# Reading a nanobody interface, substitution by substitution

The target was a KTSC domain-containing protein from Sutterellaceae.

Target sequence: MQRRPIRRGGILSAGYDPERRQLDIEFDTHRIMRYEDVGQEVADRFLTSAAPASYFADEIDGEYPAHEVNSKEARSASPAPRKKGVPEELKRLFGDA

Starting nanobody, numbered sequentially along the chain: QVQLVETGGGLVQAGGSLRLSCAASGSTDSTRAMGWFRQAPGKEREFVATIKLKGGRTYYADSVKGRFTISRDNGKNMVYLQMHSLKPEDTAIYYCAALRFFRGLPLNEPDYWGQGTQVTVSS

Folding the sequences together gives this model.
Amino acid sequence: MQRRPIRRGGILSAGYDPERRQLDIEFDTHRIMRYEDVGQEVADRFLTSAAPASYFADEIDGEYPAHEVNSKEARSASPAPRKKGVPEELKRLFGDA
Amino acid sequence: QVQLVETGGGLVQAGGSLRLSCAASGSTDSTRAMGWFRQAPGKEREFVATIKLKGGRTYYADSVKGRFTISRDNGKNMVYLQMHSLKPEDTAIYYCAALRFFRGLPLNEPDYWGQGTQVTVSS
């Protein structure tokens, strides 16, 4: 799916696939999370939110099945050339969880 | 801005139970979850459990799943960790934490930590 730039609140980009009901969010670590079973209304509200990190924390985080996707699965829409993200920050904070 | 105070630690025999409490005082509009972390001597701090403040969803580390239960008191800013079937490897300092995200992997660094409470499980 195609992601569009957000660059706000630690989120770099996000995109929504209405046919598959998948929302992909790229964080400033360049790691991408795919949220399953997300309705169009929730995705639209997130993508148009003035505070997308707060909307994510309130309405998406922990409310949908989610998994990390690699760059092959997600197709990059990165707004700047960068190396792949650095997932170690999350591993340290969460350990093996 | 937020203070977190853990209580309920102590010495317990293997197979025993303990209940940890965390009192939160102060306020912040950025906190969306509360959690427990632990640190054994010579090891890095590790995740134990989180609870999302909106809706009360919970998430556990695999090593404690089925033995530990995180819960909260909506009226008192209290978070609890009920521990059952304790093992010597559960021995650690347990820290309460205030978190911006429940499971938002790339961004989740605890904003606030408590002082910790020692849990020691003897064989």
């Amino acid at each position: 799916m195609q992601r569009r730039p957000i660059r706000r609140g630690g989120i770099l980009s996000a995109g929504y696939d209405p046919e598959r009901r998948q929302l992909d969010i790229e964080f400033d670590t360049h790691r991408i999370m795919r949220y399953e079973d997300v309705g169009q209304e929730v995705a639209d509200r997130f993508l148009t939110s003035a505070a997308p990190a707060s909307y994510f924390a309130d309405e998406i985080d922990g409310e949908y099945p989610a998994h990390e996707v690699n760059s092959k699965e997600a197709r990059s829409a990165s707004p700047a050339p960068r190396k792949k993200g650095v997932p170690e920050e999350l591993k340290r904070l969460f350990g093996d969880a | 801005q937020v203070q977190l105070v853990e209580t309920g630690g102590g010495l317990v025999q293997a197979g025993g139970s303990l209940r940890l409490s965390c009192a939160a005082s102060g306020s912040t509009d950025s906190t969306r979850a509360m959690g427990w972390f632990r640190q054994a001597p010579g090891k890095e701090r590790e995740f134990v459990a989180t609870i999302k403040l909106k809706g009360g969803r919970t998430y556990y580390a695999d090593s404690v799943k089925g033995r530990f239960t995180i819960s909260r008191d909506n009226g008192k800013n209290m978070v609890y960790l009920q521990m059952h079937s304790l093992k010597p490897e559960d021995t650690a300092i347990y820290y309460c934490a205030a978190l911006r995200f429940f499971r938002g992997l790339p961004l989740n660094e605890p904003d606030y930590w408590g002082q910790g409470t020692q849990v020691t499980v003897s064989s």

Every structure and change in binding described here was computed, and none was measured.

## CDR2 and CDR3 against the target

Step 1 was K52R/R57H/L105P/E109M. In the binder's CDR2, K52 and R57 hydrogen-bonded to the target backbone and formed salt bridges with target E63, while CDR3's L105 and E109 had no steady partner. Neither the variant nor the starting design was predicted to be the better binder, so the start remained the template, the best design so far. R52 kept the lysine's bonds, H57 lost its salt bridge, and P105 met target F27. Small gains and losses may have cancelled.

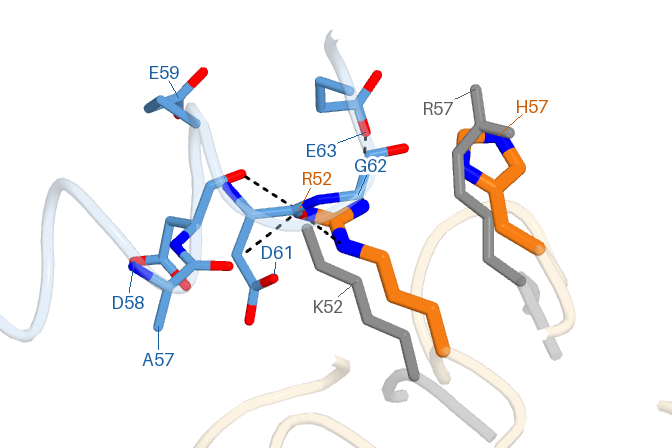
K52R/R57H near target D58, D61, G62 and E63, with old side chains gray, new ones orange and target residues blue. In every panel, a dashed line is a polar contact in that particular model; the description keeps to bonds found in a majority of the models.

Step 2, L107F, enlarged a CDR3 leucine that rested on target F27. The swap was predicted to leave an about equally good binder, and it was not kept. In a shifted pose, F107 touched target F27, T29, R31, M33 and E68, and binder R100 reached target G9. Touching more of a target does not by itself improve the prediction.

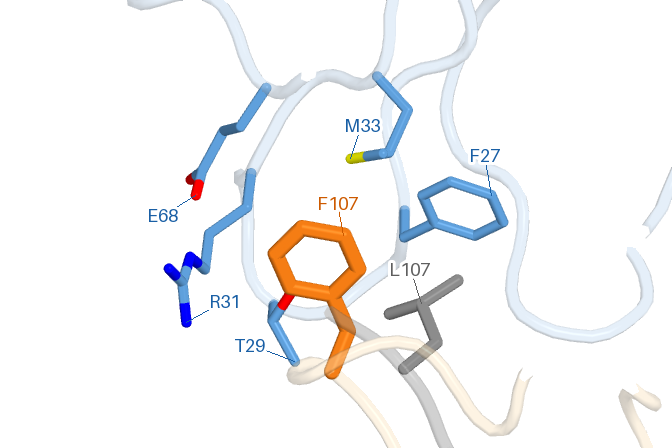
L107F among target F27, T29, R31, M33 and E68, with the old binder laid onto the new pose.

Step 3, K52N/R57L/F101Y/F102L, replaced both partners of target E63 and a pair of CDR3 rings. F101 lay against the target's helical F56 and A57, and F102 against its loop residues D61 and G62. The model said this greatly weakened the interface. The variant could not be placed reliably. Losing positive charge beside an acidic surface plausibly hurt, but no single substitution could be blamed.

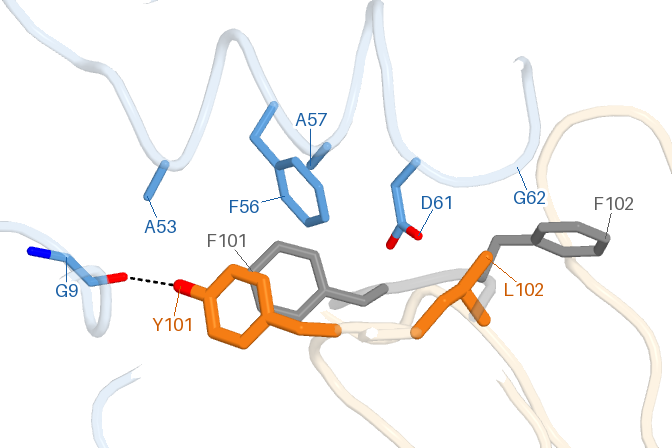
F101Y/F102L beside target F56, A57, D61 and G62.

Step 4 was Y59L/F101K/P106V/N108I. Binder F101 sat on target F56 and A57, P106 grazed target T29 and R31, and Y59 and N108 made no lasting contact. My read of the prediction was a probable large loss in affinity. No dependable pose emerged. Putting a charged lysine on a nonpolar patch seemed the likeliest cost, although it was not tested alone.

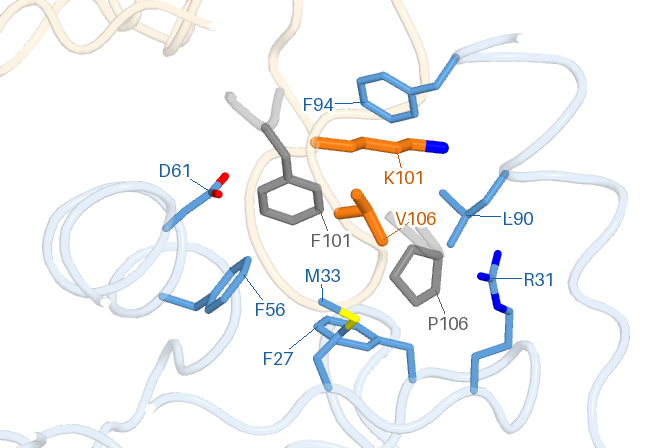
F101K/P106V near target F27, R31, M33 and F56, laid onto the template's pose.

## CDR1 and the target's acidic stretch

Step 5, T31I, changed a CDR1 threonine with no steady hold on the target. Of the two designs, the template was the better predicted binder. The variant's placement was uncertain, and the contacts did not explain the loss.

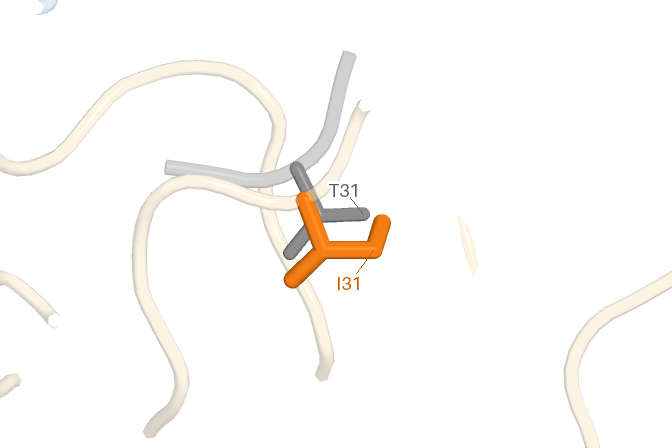
T31I laid onto the template's pose, with no target residue close enough to draw.

Step 6 was K54R/F102K. Binder K54 formed a salt bridge with target E59, while F102 covered target D61 and G62 and bonded to D61 through its own backbone. These swaps were predicted to leave a far weaker binder, with no trustworthy pose. Since K54R preserved the charge, losing the ring was the more likely cause. Extra positive charge was no guarantee of a gain near acidic residues.

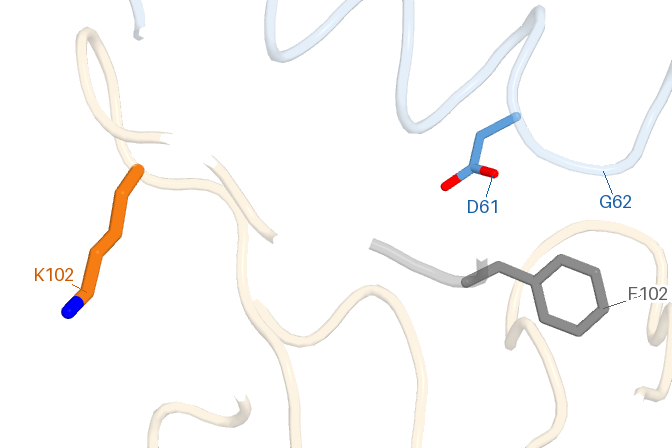
F102K beside target D61 and G62, laid onto the template's pose.

Step 7 was R103S/P106L. Binder R103 held target D61 only through its backbone, and P106 just brushed target T29 and R31. According to the model, the pair strengthened the interface, and the variant became the template. S103 kept the backbone bond and added a side-chain hydrogen bond to target D61. As the pose shifted, L106 leaned on target R31 and bonded to it through the binder backbone, while L107 reached target F56. A short hydroxyl suits a nearby carboxylate, and replacing proline frees the backbone, so either substitution could have helped.

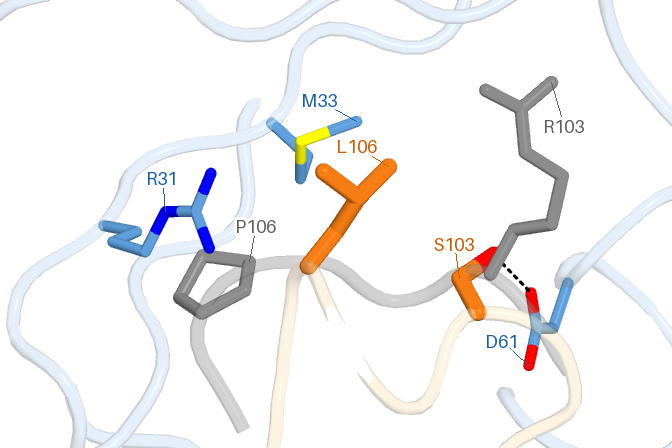
R103S/P106L with target R31, M33 and D61, the old binder laid onto the new pose.

Step 8 took K52N alone. This lysine bonded to the backbone of target A57, D58 and D61, lay against D58 and paired with target E63. The prediction pointed to a large loss in affinity, and it gave no reliable pose. Asparagine is short and neutral, so it probably could not replace a long cation reaching among backbone carbonyls and a carboxylate. That fitted step 1, where arginine kept those bonds.

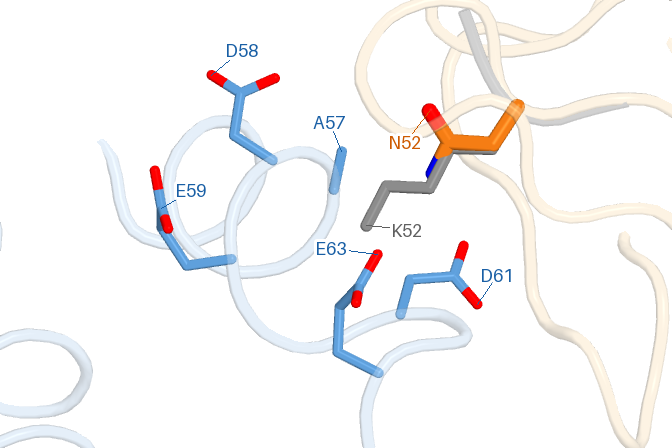
K52N near target A57, D58, D61 and E63, laid onto the template's pose.

## CDR3 on the target's strands

Step 9 repeated L107F, with the leucine now touching target F27 and F56. Between template and variant, the better predicted binder was the variant, which was carried forward. F107 settled on target R31, M33 and E68 in a shifted pose. Binder R32 gained a hydrogen bond to target S54, Y59 to the backbone of target G62, and R100 a salt bridge with target D28. Bonds from K52 to target A57 and from R100 to target G9 were lost. The same substitution had been neutral in step 2, so its value apparently depended on the loop carrying R103S/P106L.

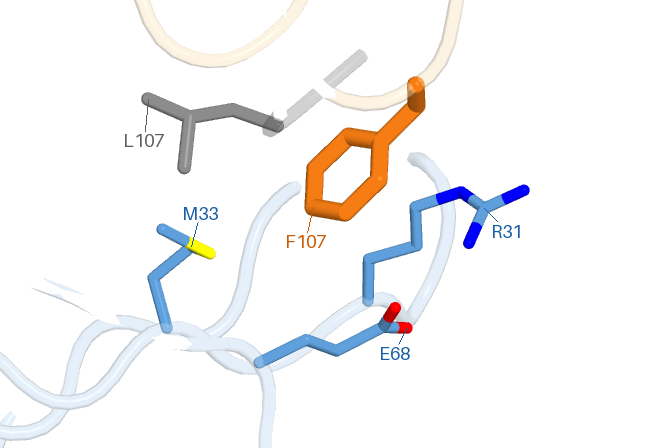
L107F against target R31, M33 and E68, with the old binder laid onto the new pose.

Step 10 was Y59P/L105F/F107R/P110A. Binder Y59 bonded to the backbone of target G62, F107 covered target R31, M33 and E68, and L105 and P110 had no steady contacts. Swapping these in gave a stronger predicted binder and a new template. P59 gave up the tyrosine's bond, but F105 found target F94. R107 spanned target F27, R31, M33 and E68, and its backbone bonded to R31 despite their like charges.

Elsewhere, binder F101 reached target I11 and E109 engaged target T29, while binder R32 and K52 lost hydrogen bonds. Added aromatic packing and arginine's long reach may have outweighed the losses, though the credit could not be divided.

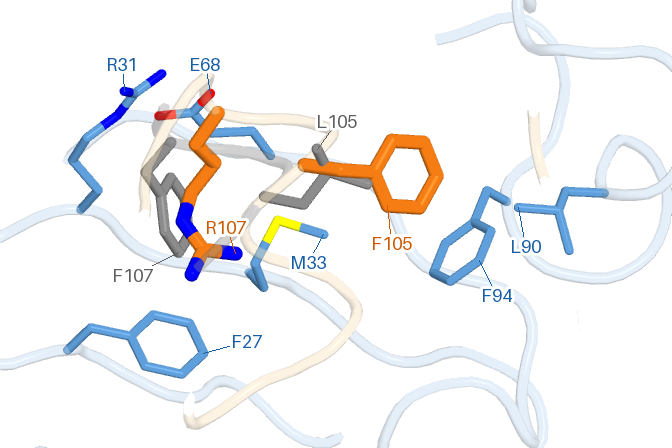
L105F/F107R with target F27, R31, M33, E68 and F94, the old binder laid onto the new pose.

## The middle of CDR3 and target D61

Step 11 was R57M/T58I/F102R/S103T. Binder R57 held target G62 and E63, and T58 had no steady partner. F102 now lay on target D61, G62 and F94, and S103 bonded to target Y35 and D61. The modelled interface became much weaker, with no settled pose. Losing the ring, removing the charge at 57 or crowding the serine's site could each have contributed.

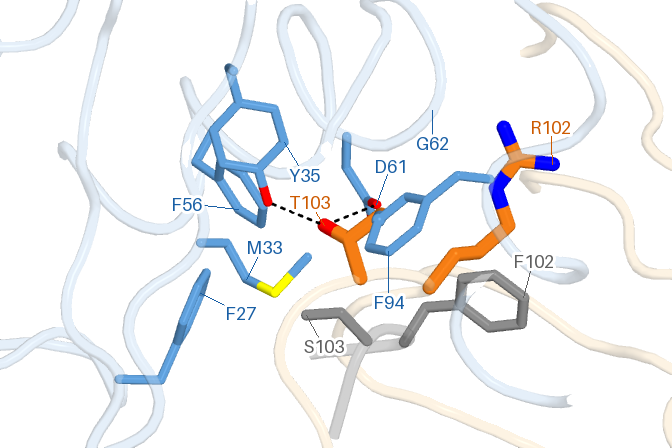
F102R/S103T near target Y35, D61, G62 and F94.

Step 12, T58R/F102N, again changed the binder's unengaged T58 and the ring over target D61, G62 and F94. I read the prediction as a probable steep drop in affinity. The variant had no reliable placement. A small polar amide cannot supply a ring's broad surface, making F102N the likelier cause, although T58R was not ruled out.

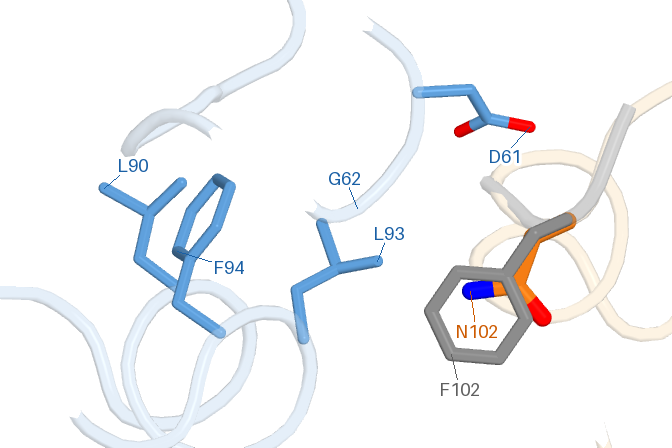
F102N near target D61, G62, L90, L93 and F94.

Step 13 was P59Y/F102T/S103R/E109R. Binder P59 lacked a steady contact, F102 and S103 gripped the region around target D61, and E109 bonded to target T29 and paired with target R31. Of the two, the template was by far the better predicted binder. The variant sat differently, with T102 on target E63, R103 paired with target E59 and E63, and R109 with target D37. Y59 stayed unengaged. The new salt bridges seemingly could not make up for the original fit.

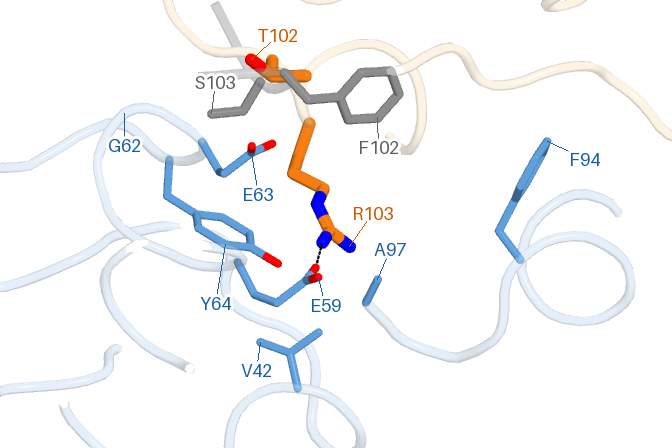
F102T/S103R with target E59, G62, E63 and Y64.

Step 14 was R32K/S103L. In CDR1, R32 touched target A57 and paired with target D58, while CDR3's S103 bonded to target Y35 and D61. The exchange was predicted to leave a much weaker binder, and its pose was unresolved. Lysine kept the charge, whereas leucine removed a hydroxyl and added bulk at a polar site, so S103L was the stronger suspect.

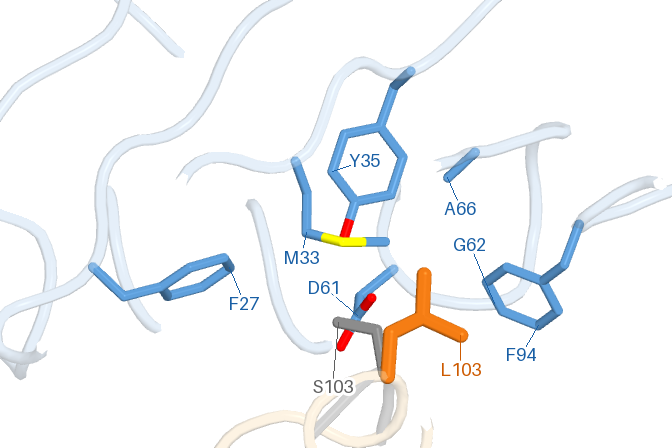
S103L near target F27, M33, Y35 and D61, laid onto the template's pose.

## CDR3 around target F27 and R31

Step 15 was R57Y/T58K/F101D/L106N. Binder F101 nestled among target G10, I11, F27, F56 and A57, and L106 touched target M33. R57 held target G62 and E63, while T58 had no regular partner. The model said the interface was severely weakened and offered no dependable pose. Burying aspartate in a nonpolar pocket would be costly, though the other substitutions may have added to the loss.

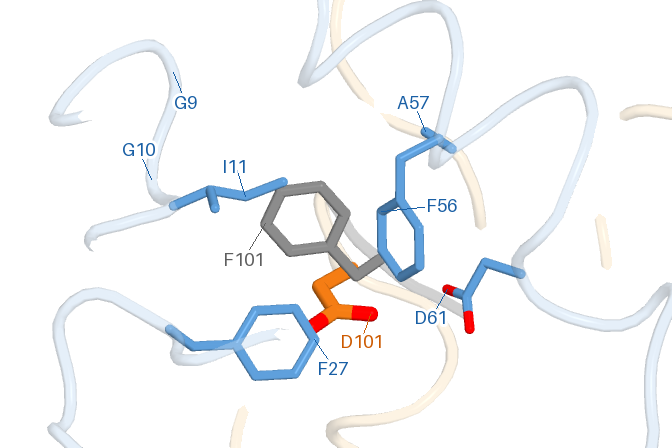
F101D among target G10, I11, F27, F56 and A57, laid onto the template's pose.

Step 16, P59Y/R107N, changed the binder's unengaged proline and the arginine lying across target F27, R31, M33 and E68. The likely result, as computed, was a large loss in affinity. N107 made only a hydrogen bond to target R31, and Y59 found no steady partner. The shifted pose gave binder K52 more backbone bonds but pulled R100 from target D28 and F101 from target G10 and I11. Asparagine was probably too short to cover the strands.

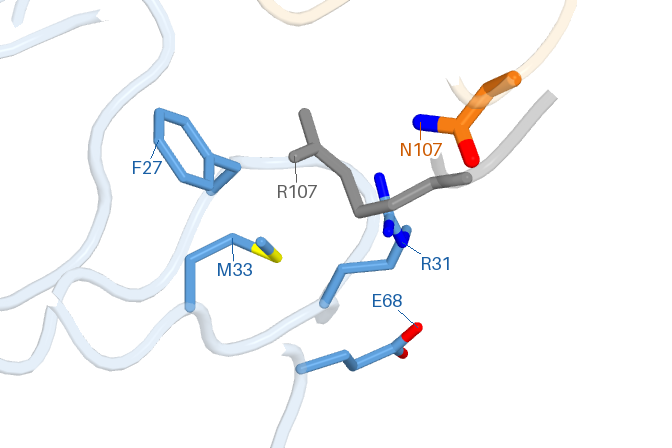
R107N beside target F27, R31, M33 and E68.

Step 17 was R57K/P59D/F101W/R107Y. Binder R57 held target G62 and E63, P59 was unengaged, F101 filled the nonpolar pocket, and R107 crossed the target's strands. The prediction favored the template over this variant by a wide margin. K57 merely touched target G62, D59 had no steady partner, W101 missed target G10 and I11, and Y107 kept only target R31 and M33. Salt bridges rearranged as the pose moved. Tryptophan may have been too large for the pocket, but its effect was not isolated.

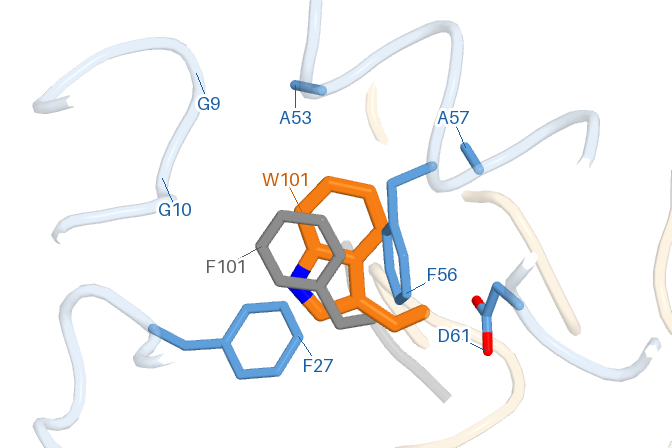
F101W near target G10, F27, F56 and A57.

Step 18, S103E/L106Y, replaced the serine bonded to target Y35 and D61 and the leucine on target M33. Swapping in this pair left a far weaker predicted binder. E103 formed a salt bridge with target R31 but lacked the serine's side-chain bonds, and Y106 met target F94. In the shifted pose, binder R107 lost target F27 and M33. A longer, acidic side chain beside target D61 may have displaced the loop.

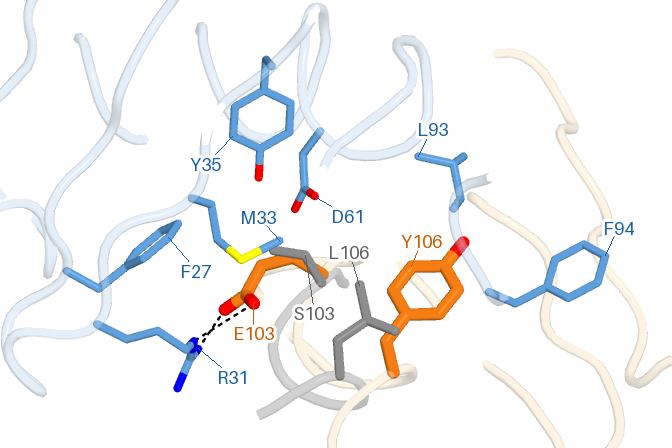
S103E/L106Y with target R31, M33, Y35, D61 and F94.

Step 19, E109K, reversed the charge of the glutamate that bonded to target T29 and paired with target R31. My reading of the model was a probable large fall in affinity. K109 made no steady contact, and as the pose shifted, binder R100 lost target D28 and F101 lost target G10 and I11. Lysine presumably both broke the salt bridge and repelled target R31. Methionine had been tolerated within step 1, but position 109 was not yet engaged then.

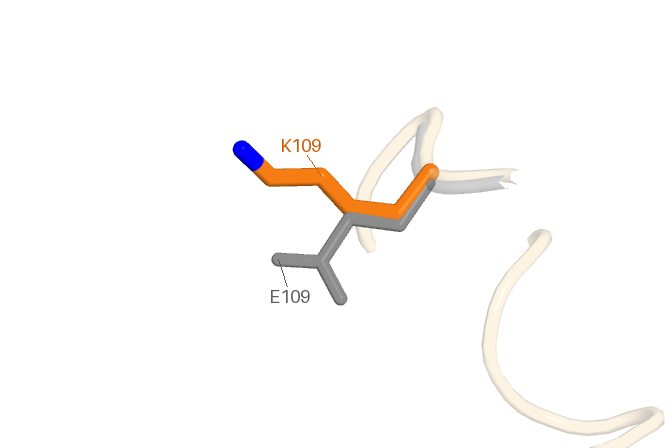
E109K with the old binder laid onto the new pose and no target residue close enough to draw.

## The whole interface

The best design came from step 10 and was predicted to bind far better than the start. It carried Y59P/R103S/L105F/P106L/L107R/P110A, accumulated in steps 7, 9 and 10, and its interface was modelled with confidence.

Final sequence: QVQLVETGGGLVQAGGSLRLSCAASGSTDSTRAMGWFRQAPGKEREFVATIKLKGGRTPYADSVKGRFTISRDNGKNMVYLQMHSLKPEDTAIYYCAALRFFSGFLRNEADYWGQGTQVTVSS

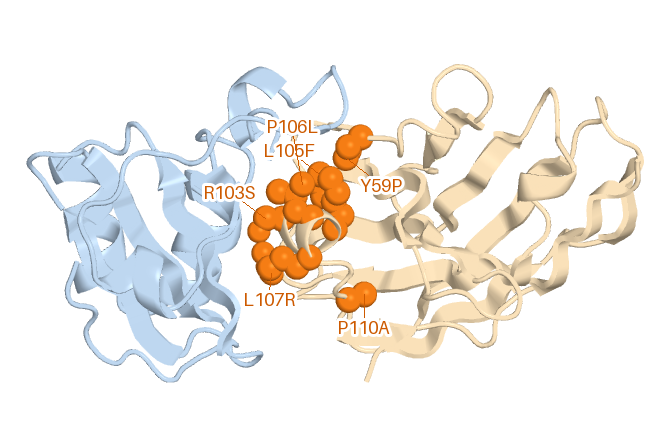
The final complex, with the target pale blue, the binder pale orange and side chains that differ from the start as orange spheres.

The predictions favored a binder that met the target's acidic D58, E59 and E63 with long, positive side chains at positions 32, 52, 54 and 57, the evidence being clearest at 52. In CDR3 they favored phenylalanine at 101 for the nonpolar pocket and at 102 over target D61 and G62, followed by a small hydroxyl at 103 for target Y35 and D61. Further along, the preferred design had a ring at 105 against target F94, leucine at 106 on target M33, and a large side chain, here arginine, across the strands at 107. Binder R100 paired with target D28, and an acid at 109 with target R31.

The predictions argued most directly against a short, neutral residue at binder position 52, a positive one at 109 and, for unexplained reasons, isoleucine at 31. With less certainty, because those substitutions came in groups, they also disfavored replacing either phenylalanine at 101 or 102, enlarging S103, or putting a short polar residue at 107.